# Fitting a nanobody to the helices of prefoldin subunit 4

The surface this nanobody covers on Paramecium prefoldin subunit 4 is mostly helical, with nonpolar side chains lying among polar and charged ones.

Target sequence: MKFTSTDNIEVDRQDQQKINSFSRFNLQYHELIRLNQARKDELTRLSDGKDEMELMEDDEKIPYKFGDSFVRVSVEKARTLIDEQVVQIKKQFEEDTKKIEETLKQMNNLKAKLYAKFGSQINLDDE

Starting nanobody: QVQLQESGGGLVQAGGSLRLSCAASGNTLRIIEMGWYRQAPGKEREFVAAITVVDITHYADSVKGRFTISRDNAKNTVYLQMNSLKPEDTAVYYCASNFGSYWGQGTQVTVSS

Modelled complex:
Amino acid sequence: MKFTSTDNIEVDRQDQQKINSFSRFNLQYHELIRLNQARKDELTRLSDGKDEMELMEDDEKIPYKFGDSFVRVSVEKARTLIDEQVVQIKKQFEEDTKKIEETLKQMNNLKAKLYAKFGSQINLDDE
Amino acid sequence: QVQLQESGGGLVQAGGSLRLSCAASGNTLRIIEMGWYRQAPGKEREFVAAITVVDITHYADSVKGRFTISRDNAKNTVYLQMNSLKPEDTAVYYCASNFGSYWGQGTQVTVSS
């Protein structure tokens, strides 16, 4: 977020509050994007893990990560656990995607008000 | 900065099909959703279809069952397969990403009766 300084238009307290709100929403937007990109990457890792298990017997035991620990489980159980993780990650992805859309609407509303007052003297576009 | 480029528009007879493509370039790692919107002359731009990077899809009621959105994981490209086209589908079709944060320039689709 950039603000071009001039002597023509003064920034009052309400303007500062709008600028601060826009900055908070912008940080939230970028964090939500980061979270959903991480979820996409995790879904890819889970898919790769399932592909590796296609070459194995259902009753074969493999290490499966629970938190910071590994527990040996059957390939059959590992596939079930992965499927459950995929469902939860996709649910979280969709919930935060809705928050991204809502956050953008709030940012666009603030952007419209700030540009109406300051015109080209303020730049709220992402860099 | 994300750039979006549409292709595949044209003239088609009613009942026909077209496939639109939208290729994304630039800072594509920030893309979590891509979609299609359309604008007929004298009307407001309206939502058509969208797909997320985890393949969750959404469609406007007016196109369900006729249009299919898909994506190519490797190419940062989304496709809109438009079947059973009607004259009412005539519009400029725009690709967008992240709920309209970025827009393409549009491609004309004209469906003749």

Residues are numbered sequentially along each chain, not by an antibody scheme. At the start, the binder's CDR1 loop meets target H30, I33, Q37 and I100. CDR2 covers target K40, L43, F93 and E94, while CDR3 reaches target Y29 and the stretch from T97 to L104.

All structures and binding outcomes here are computed predictions, not measurements. Each design makes swaps in the parent, the best binder so far.

## V54→A + F99→L

Would V54→A + F99→L change predicted binding relative to the parent? Yes, it becomes far weaker.

In the parent, binder V54 rests against target K40, L43 and F93, and binder F99 against T97, I100, E101 and L104. The variant cannot be placed reliably. Both swaps remove nonpolar surface, which may loosen the fit, but their effects cannot be separated.

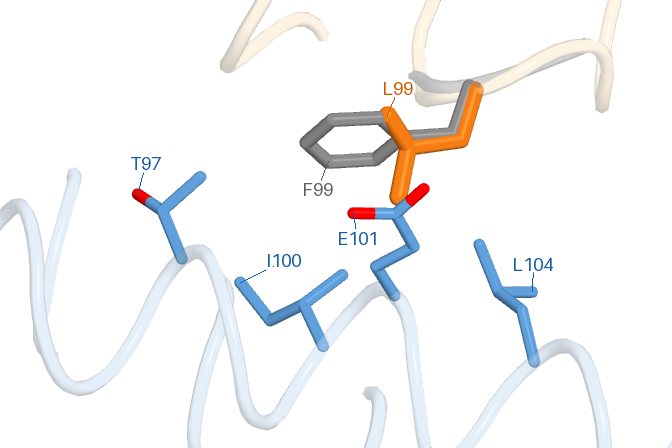
F99→L on the parent's pose, with the old side chain gray, the new one orange, and target T97, I100, E101 and L104 blue. Here and below, any dashes link polar atoms that lie close in one sampled model; the text counts only contacts that most of the models share.

## L29→I + N98→R

Is predicted binding worse or better with L29→I + N98→R? Much worse.

Binder L29 hydrogen-bonds through the backbone to target Q37, and binder N98 bonds to target Y29. After the swaps, no convincing pose emerges. Arginine may be too long to replace asparagine, or isoleucine's branching may strain CDR1.

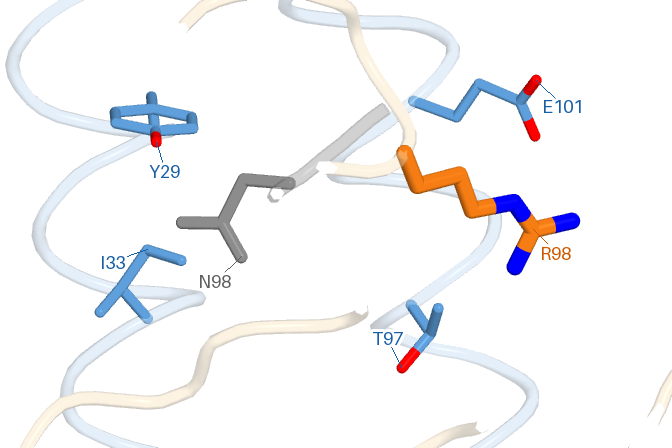
N98→R on the parent's pose, with target Y29, I33, T97 and E101.

## I32→P

Which is predicted to bind more tightly, the I32→P variant or the parent? The parent, by far.

Binder I32 makes a nonpolar contact with target I33 and I100. Proline leaves the binder's position uncertain, perhaps because it both changes the side chain's shape and constrains the CDR1 backbone.

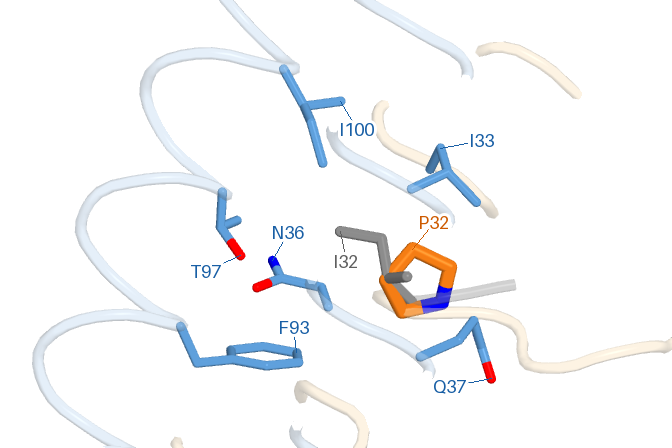
I32→P on the parent's pose, with target I33, F93 and I100.

## I31→T + I32→R

Does I31→T + I32→R outperform the parent in modelled binding? No, it falls far short.

Binder I31 has no consistent partner, whereas I32 lies against target isoleucines. A charge would plausibly suit that spot poorly, although paired swaps and an unresolved pose leave the cause open.

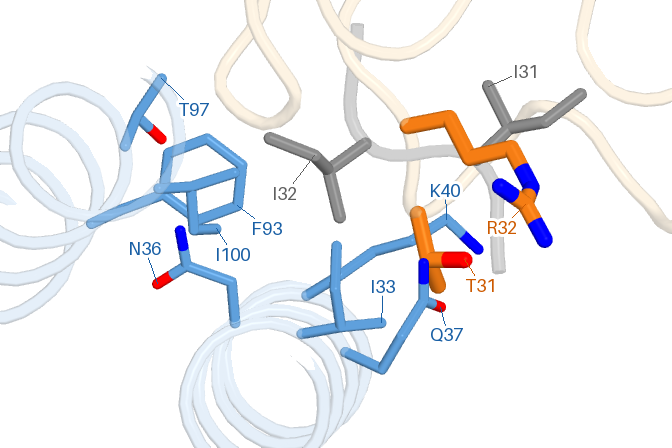
I31→T + I32→R on the parent's pose, with target I33, Q37 and I100.

## L29→P + I56→L

Would L29→P + I56→L alter the expected binding strength? No, hardly at all, so the parent stays.

The pose does change. Binder position 29 trades its backbone bond with target Q37 for contact with I122 and N123, while position 56, in CDR2, moves from target E94 to N20. Similar predictions can conceal different interfaces.

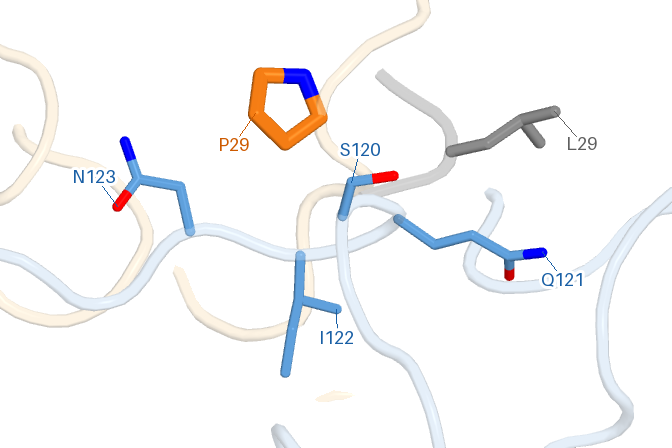
L29→P with the old binder laid onto the new pose, beside target I122 and N123.

## I31→V + V53→L

Is computed binding worse or better with I31→V + V53→L? Neither, and the swaps are dropped.

Binder L53 covers target K40 and F93 as valine does, and binder V31 only grazes Q37. Target K40 loses its contact with binder V54 and gains a like-charged neighbour, framework R71. The longer leucine finds no new partner.

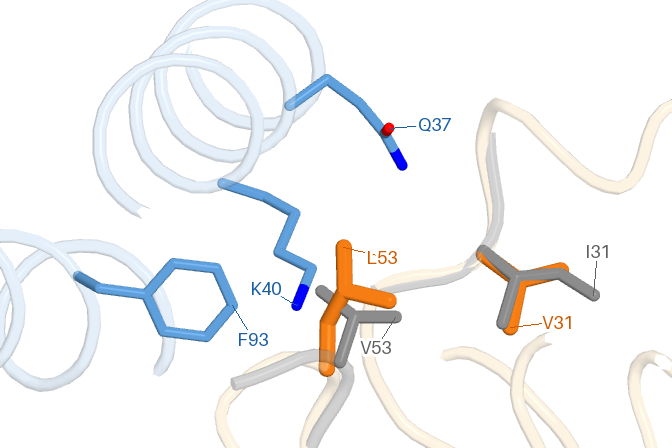
I31→V + V53→L with target Q37, K40 and F93.

## R30→S + H58→K

Between R30→S + H58→K and the parent, which has the tighter predicted hold? Neither; they look equivalent, and the parent remains.

Binder R30's hydrogen bond to target H30 gives way to serine's faint contact with I33 and Q37. Binder position 58 loses a marginal touch on target E94. Neither original contact appears essential.

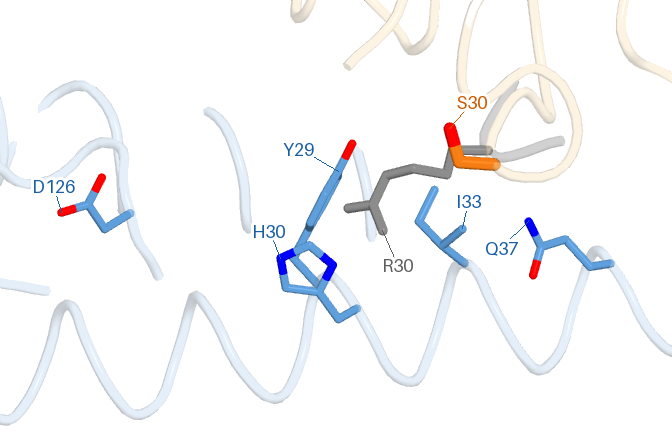
R30→S with target H30, I33 and Q37.

## I32→V + V54→Q

Is I32→V + V54→Q expected to outperform the parent? No, it underperforms badly.

The model finds no dependable pose. Valine shortens the side chain facing target I33 and I100, while glutamine brings a polar amide to the position facing target L43 and F93. Either could spoil the packing.

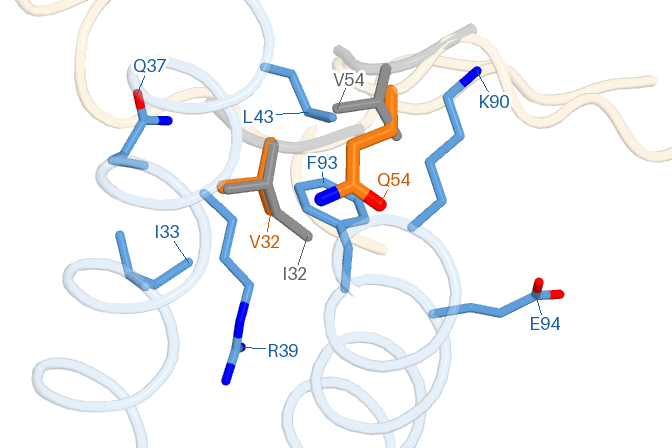
I32→V + V54→Q on the parent's pose, with target I33, L43 and F93.

## I32→L

Would I32→L make any difference to predicted binding? Yes, it weakens it greatly.

Leucine matches isoleucine in size and is similarly nonpolar, yet the binder no longer has a clear placement. The position of the branch may matter, either for meeting target I33 and I100 or for shaping CDR1.

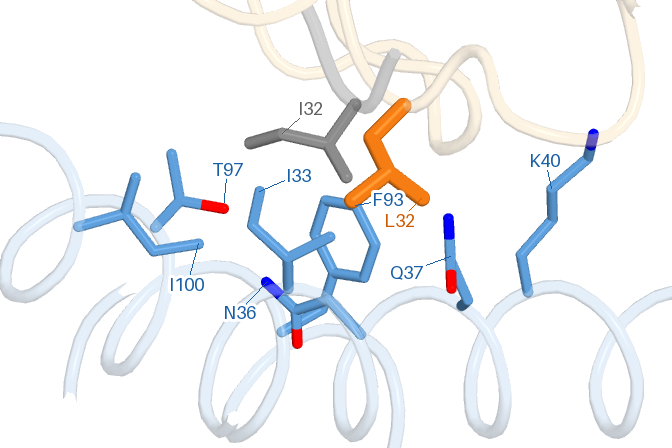
I32→L with target I33, Q37, F93 and I100.

## I32→G + S101→N

Does modelled binding get worse or better with I32→G + S101→N? Far worse.

Glycine removes the side chain that meets target I33 and I100, and no reliable pose remains. Binder S101, in CDR3, only skims target Y29 and L104. The earlier single swaps make position 32 the likelier cause.

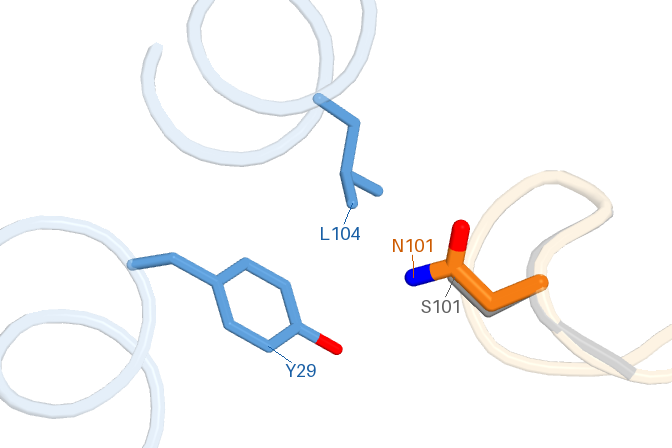
S101→N on the parent's pose, with target Y29 and L104.

## R30→Y + S101→Y

Compare R30→Y + S101→Y with the parent: which is predicted to bind more tightly? The variant, which becomes the new parent.

Binder Y30 keeps a hydrogen bond to target H30, lies against H30 and I33, and adds a backbone bond to Q37. Binder Y101 replaces serine's light touch with packing against target Y29, H30 and D126, hydrogen-bonding to the latter two. Binder I32 also gains target N36, Q37 and F93.

Tyrosine's broad ring and polar hydroxyl plausibly suit this mixed surface, though neither swap can take the credit alone.

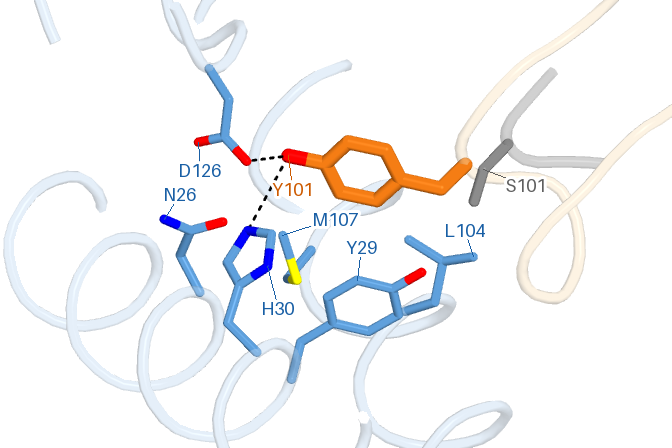
S101→Y with target Y29, H30 and D126.

## L29→Y + I32→T

Does L29→Y + I32→T beat the parent in computed binding? No, they perform alike, and the parent is kept.

Binder Y29 retains the backbone bond to target Q37, leans on that residue and hydrogen-bonds to D41. Binder T32 holds target I33 and Q37 but not N36 or F93. Binder Y30 loses its bond to target H30, and binder F99 its contact with I33. Gains may offset losses, or the parent's tyrosines may cushion a change at position 32.

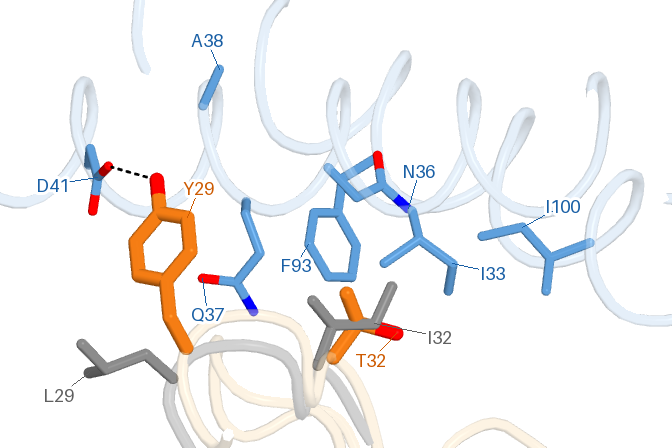
L29→Y + I32→T with target I33, Q37 and D41.

## L29→Q

Would L29→Q shift the predicted affinity? No, not appreciably, and it is not carried forward.

The backbone bond to target Q37 survives, as such a bond can when a side chain changes. Elsewhere, contacts reshuffle: for example, binder N98 gains a hydrogen bond to target Y29 while binder Y30 loses one to target H30.

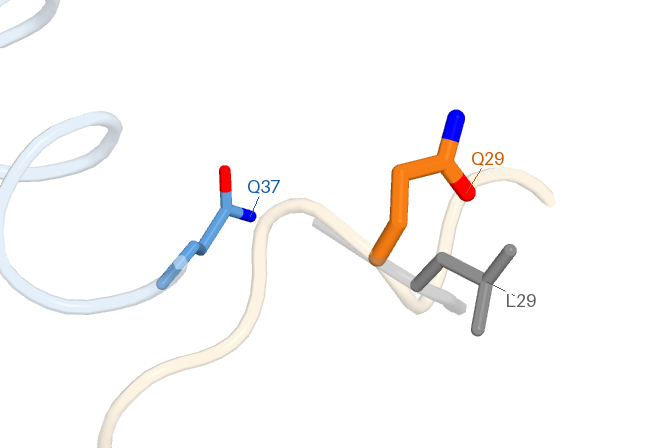
L29→Q with target Q37.

## F99→E + Y101→W

Is binding expected to be worse or better with F99→E + Y101→W? Much worse.

The parent's F99 sits against target I33, T97, I100 and E101, and its Y101 bonds to target H30 and D126. The variant's placement is uncertain. Glutamate would put a negative charge near nonpolar residues and another glutamate, while tryptophan lacks tyrosine's hydroxyl. Either might contribute.

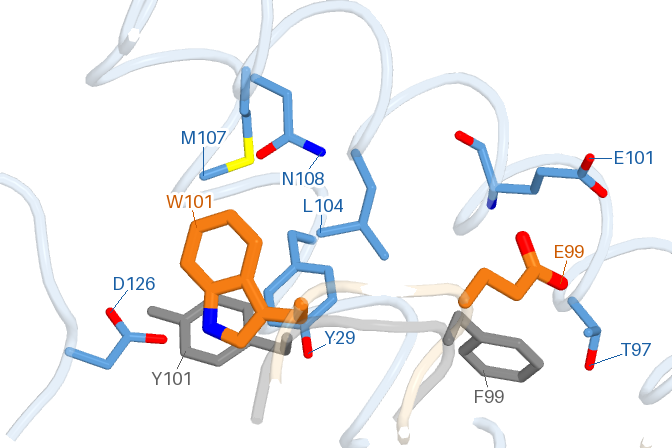
F99→E + Y101→W with target T97, E101, L104 and D126.

## V54→I

Which has the stronger modelled binding, the V54→I variant or the parent? The variant, so it takes over as parent.

Binder V54 touches target L43 and F93. Isoleucine keeps both and also reaches K40 and K90, its extra carbon probably filling space beside the lysines' nonpolar stems. Meanwhile binder Y101 gains target L104, and binder I32 loses F93.

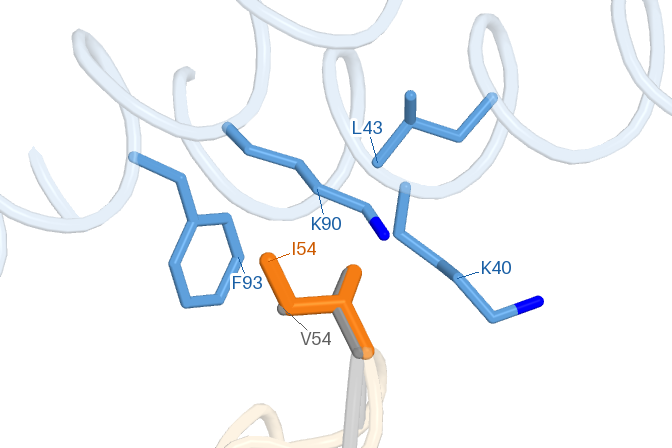
V54→I with target K40, L43, K90 and F93.

## I32→Y

Is I32→Y predicted to outperform the parent? No, it does far worse.

Binder I32 now nestles against target I33, N36 and Q37. With tyrosine there, no trustworthy pose is found, suggesting that the large ring fits this site poorly.

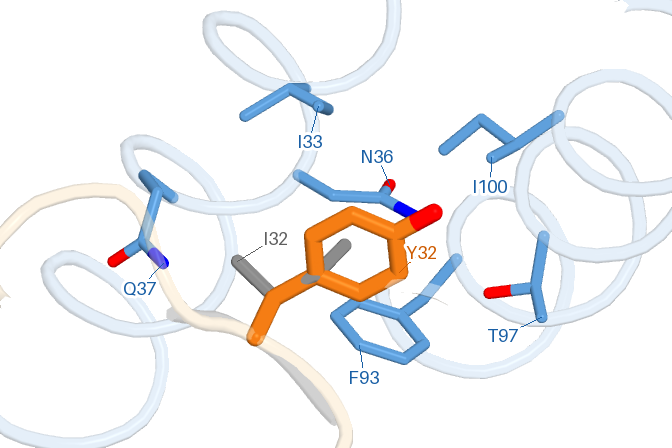
I32→Y with target I33, N36 and Q37.

## I54→F + Y101→F

Would I54→F + Y101→F leave computed binding any different? Yes, far weaker.

The model cannot settle on a pose. Phenylalanine may crowd binder I54's niche among target K40, L43, K90 and F93. At binder position 101 it removes the hydroxyl available for bonding to target H30 and D126. The pair does not reveal which matters more.

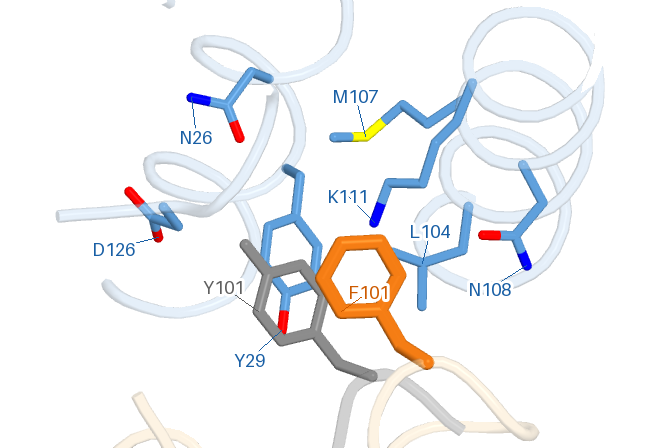
Y101→F with target Y29, L104 and D126.

## Y30→M + Y101→W

Is predicted binding worse or better with Y30→M + Y101→W? Better, and both swaps are kept.

Binder M30 gives up the hydrogen bond to target H30 but packs against Y29, H30 and I33. Binder W101 leaves target Y29, H30 and D126 to lie along L104, M107 and N108. Binder I31 gains a backbone bond to target Q37, and binder I32 exchanges N36 and Q37 for I100.

These contacts apparently outweigh the costs, which include binder N98's lost backbone bond to target Y29 and framework R71's approach to target K40. Since tryptophan is accommodated here, F99→E becomes the likelier cause of the earlier drop with F99→E + Y101→W.

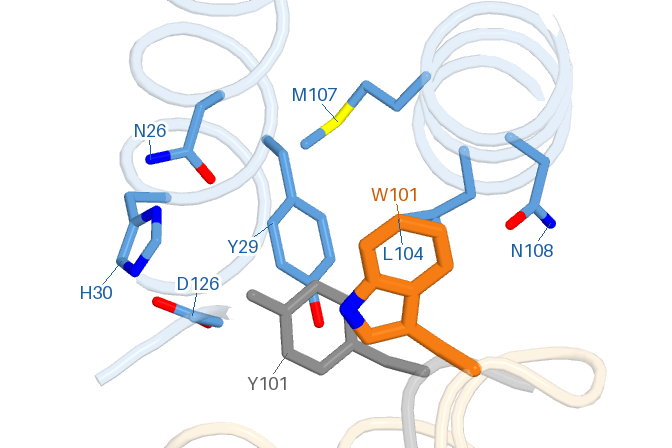
Y101→W with target L104, M107 and N108.

## What this target wants from a binder

The best design carries R30→M + V54→I + S101→W and is predicted to bind far better than the starting nanobody, with a confidently modelled interface.

Final nanobody: QVQLQESGGGLVQAGGSLRLSCAASGNTLMIIEMGWYRQAPGKEREFVAAITVIDITHYADSVKGRFTISRDNAKNTVYLQMNSLKPEDTAVYYCASNFGWYWGQGTQVTVSS

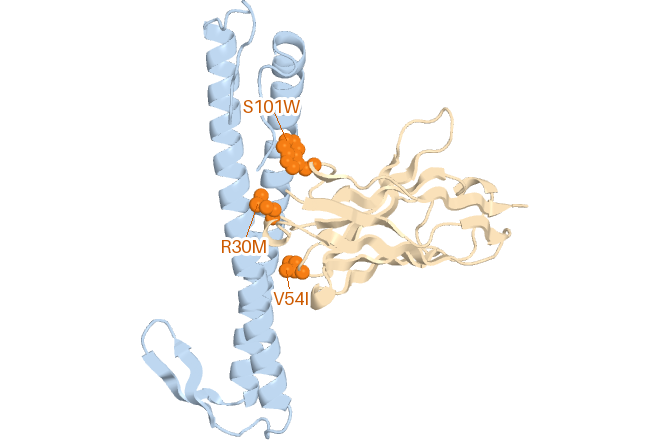
The whole final complex, with the target pale blue, the binder pale orange and the side chains changed from the start as orange spheres.

The predictions favor closely fitted nonpolar side chains in all three loops. In CDR1, they favor isoleucine at binder position 32, against target I33 and I100. Proline, leucine and tyrosine each sharply weaken predicted binding there, and only threonine, paired with L29→Y, holds level. In CDR2, isoleucine at 54 suits the patch around target L43 and F93, and is the only gain traced to a single swap.

In CDR3, the favored designs keep N98, a polar partner for target Y29, and the aromatic F99. They pair a large ring at 101 with a side chain at 30 that packs against target H30 and I33, tryptophan with methionine doing best. Binder positions 29, 31 and 53 accept some substitutions.

The predictions argue against most changes at binder position 32. More tentatively, because the evidence comes from paired swaps, they also disfavor charge at 98 or 99, a smaller side chain at 99, and a tiny, polar or aromatic one at 54.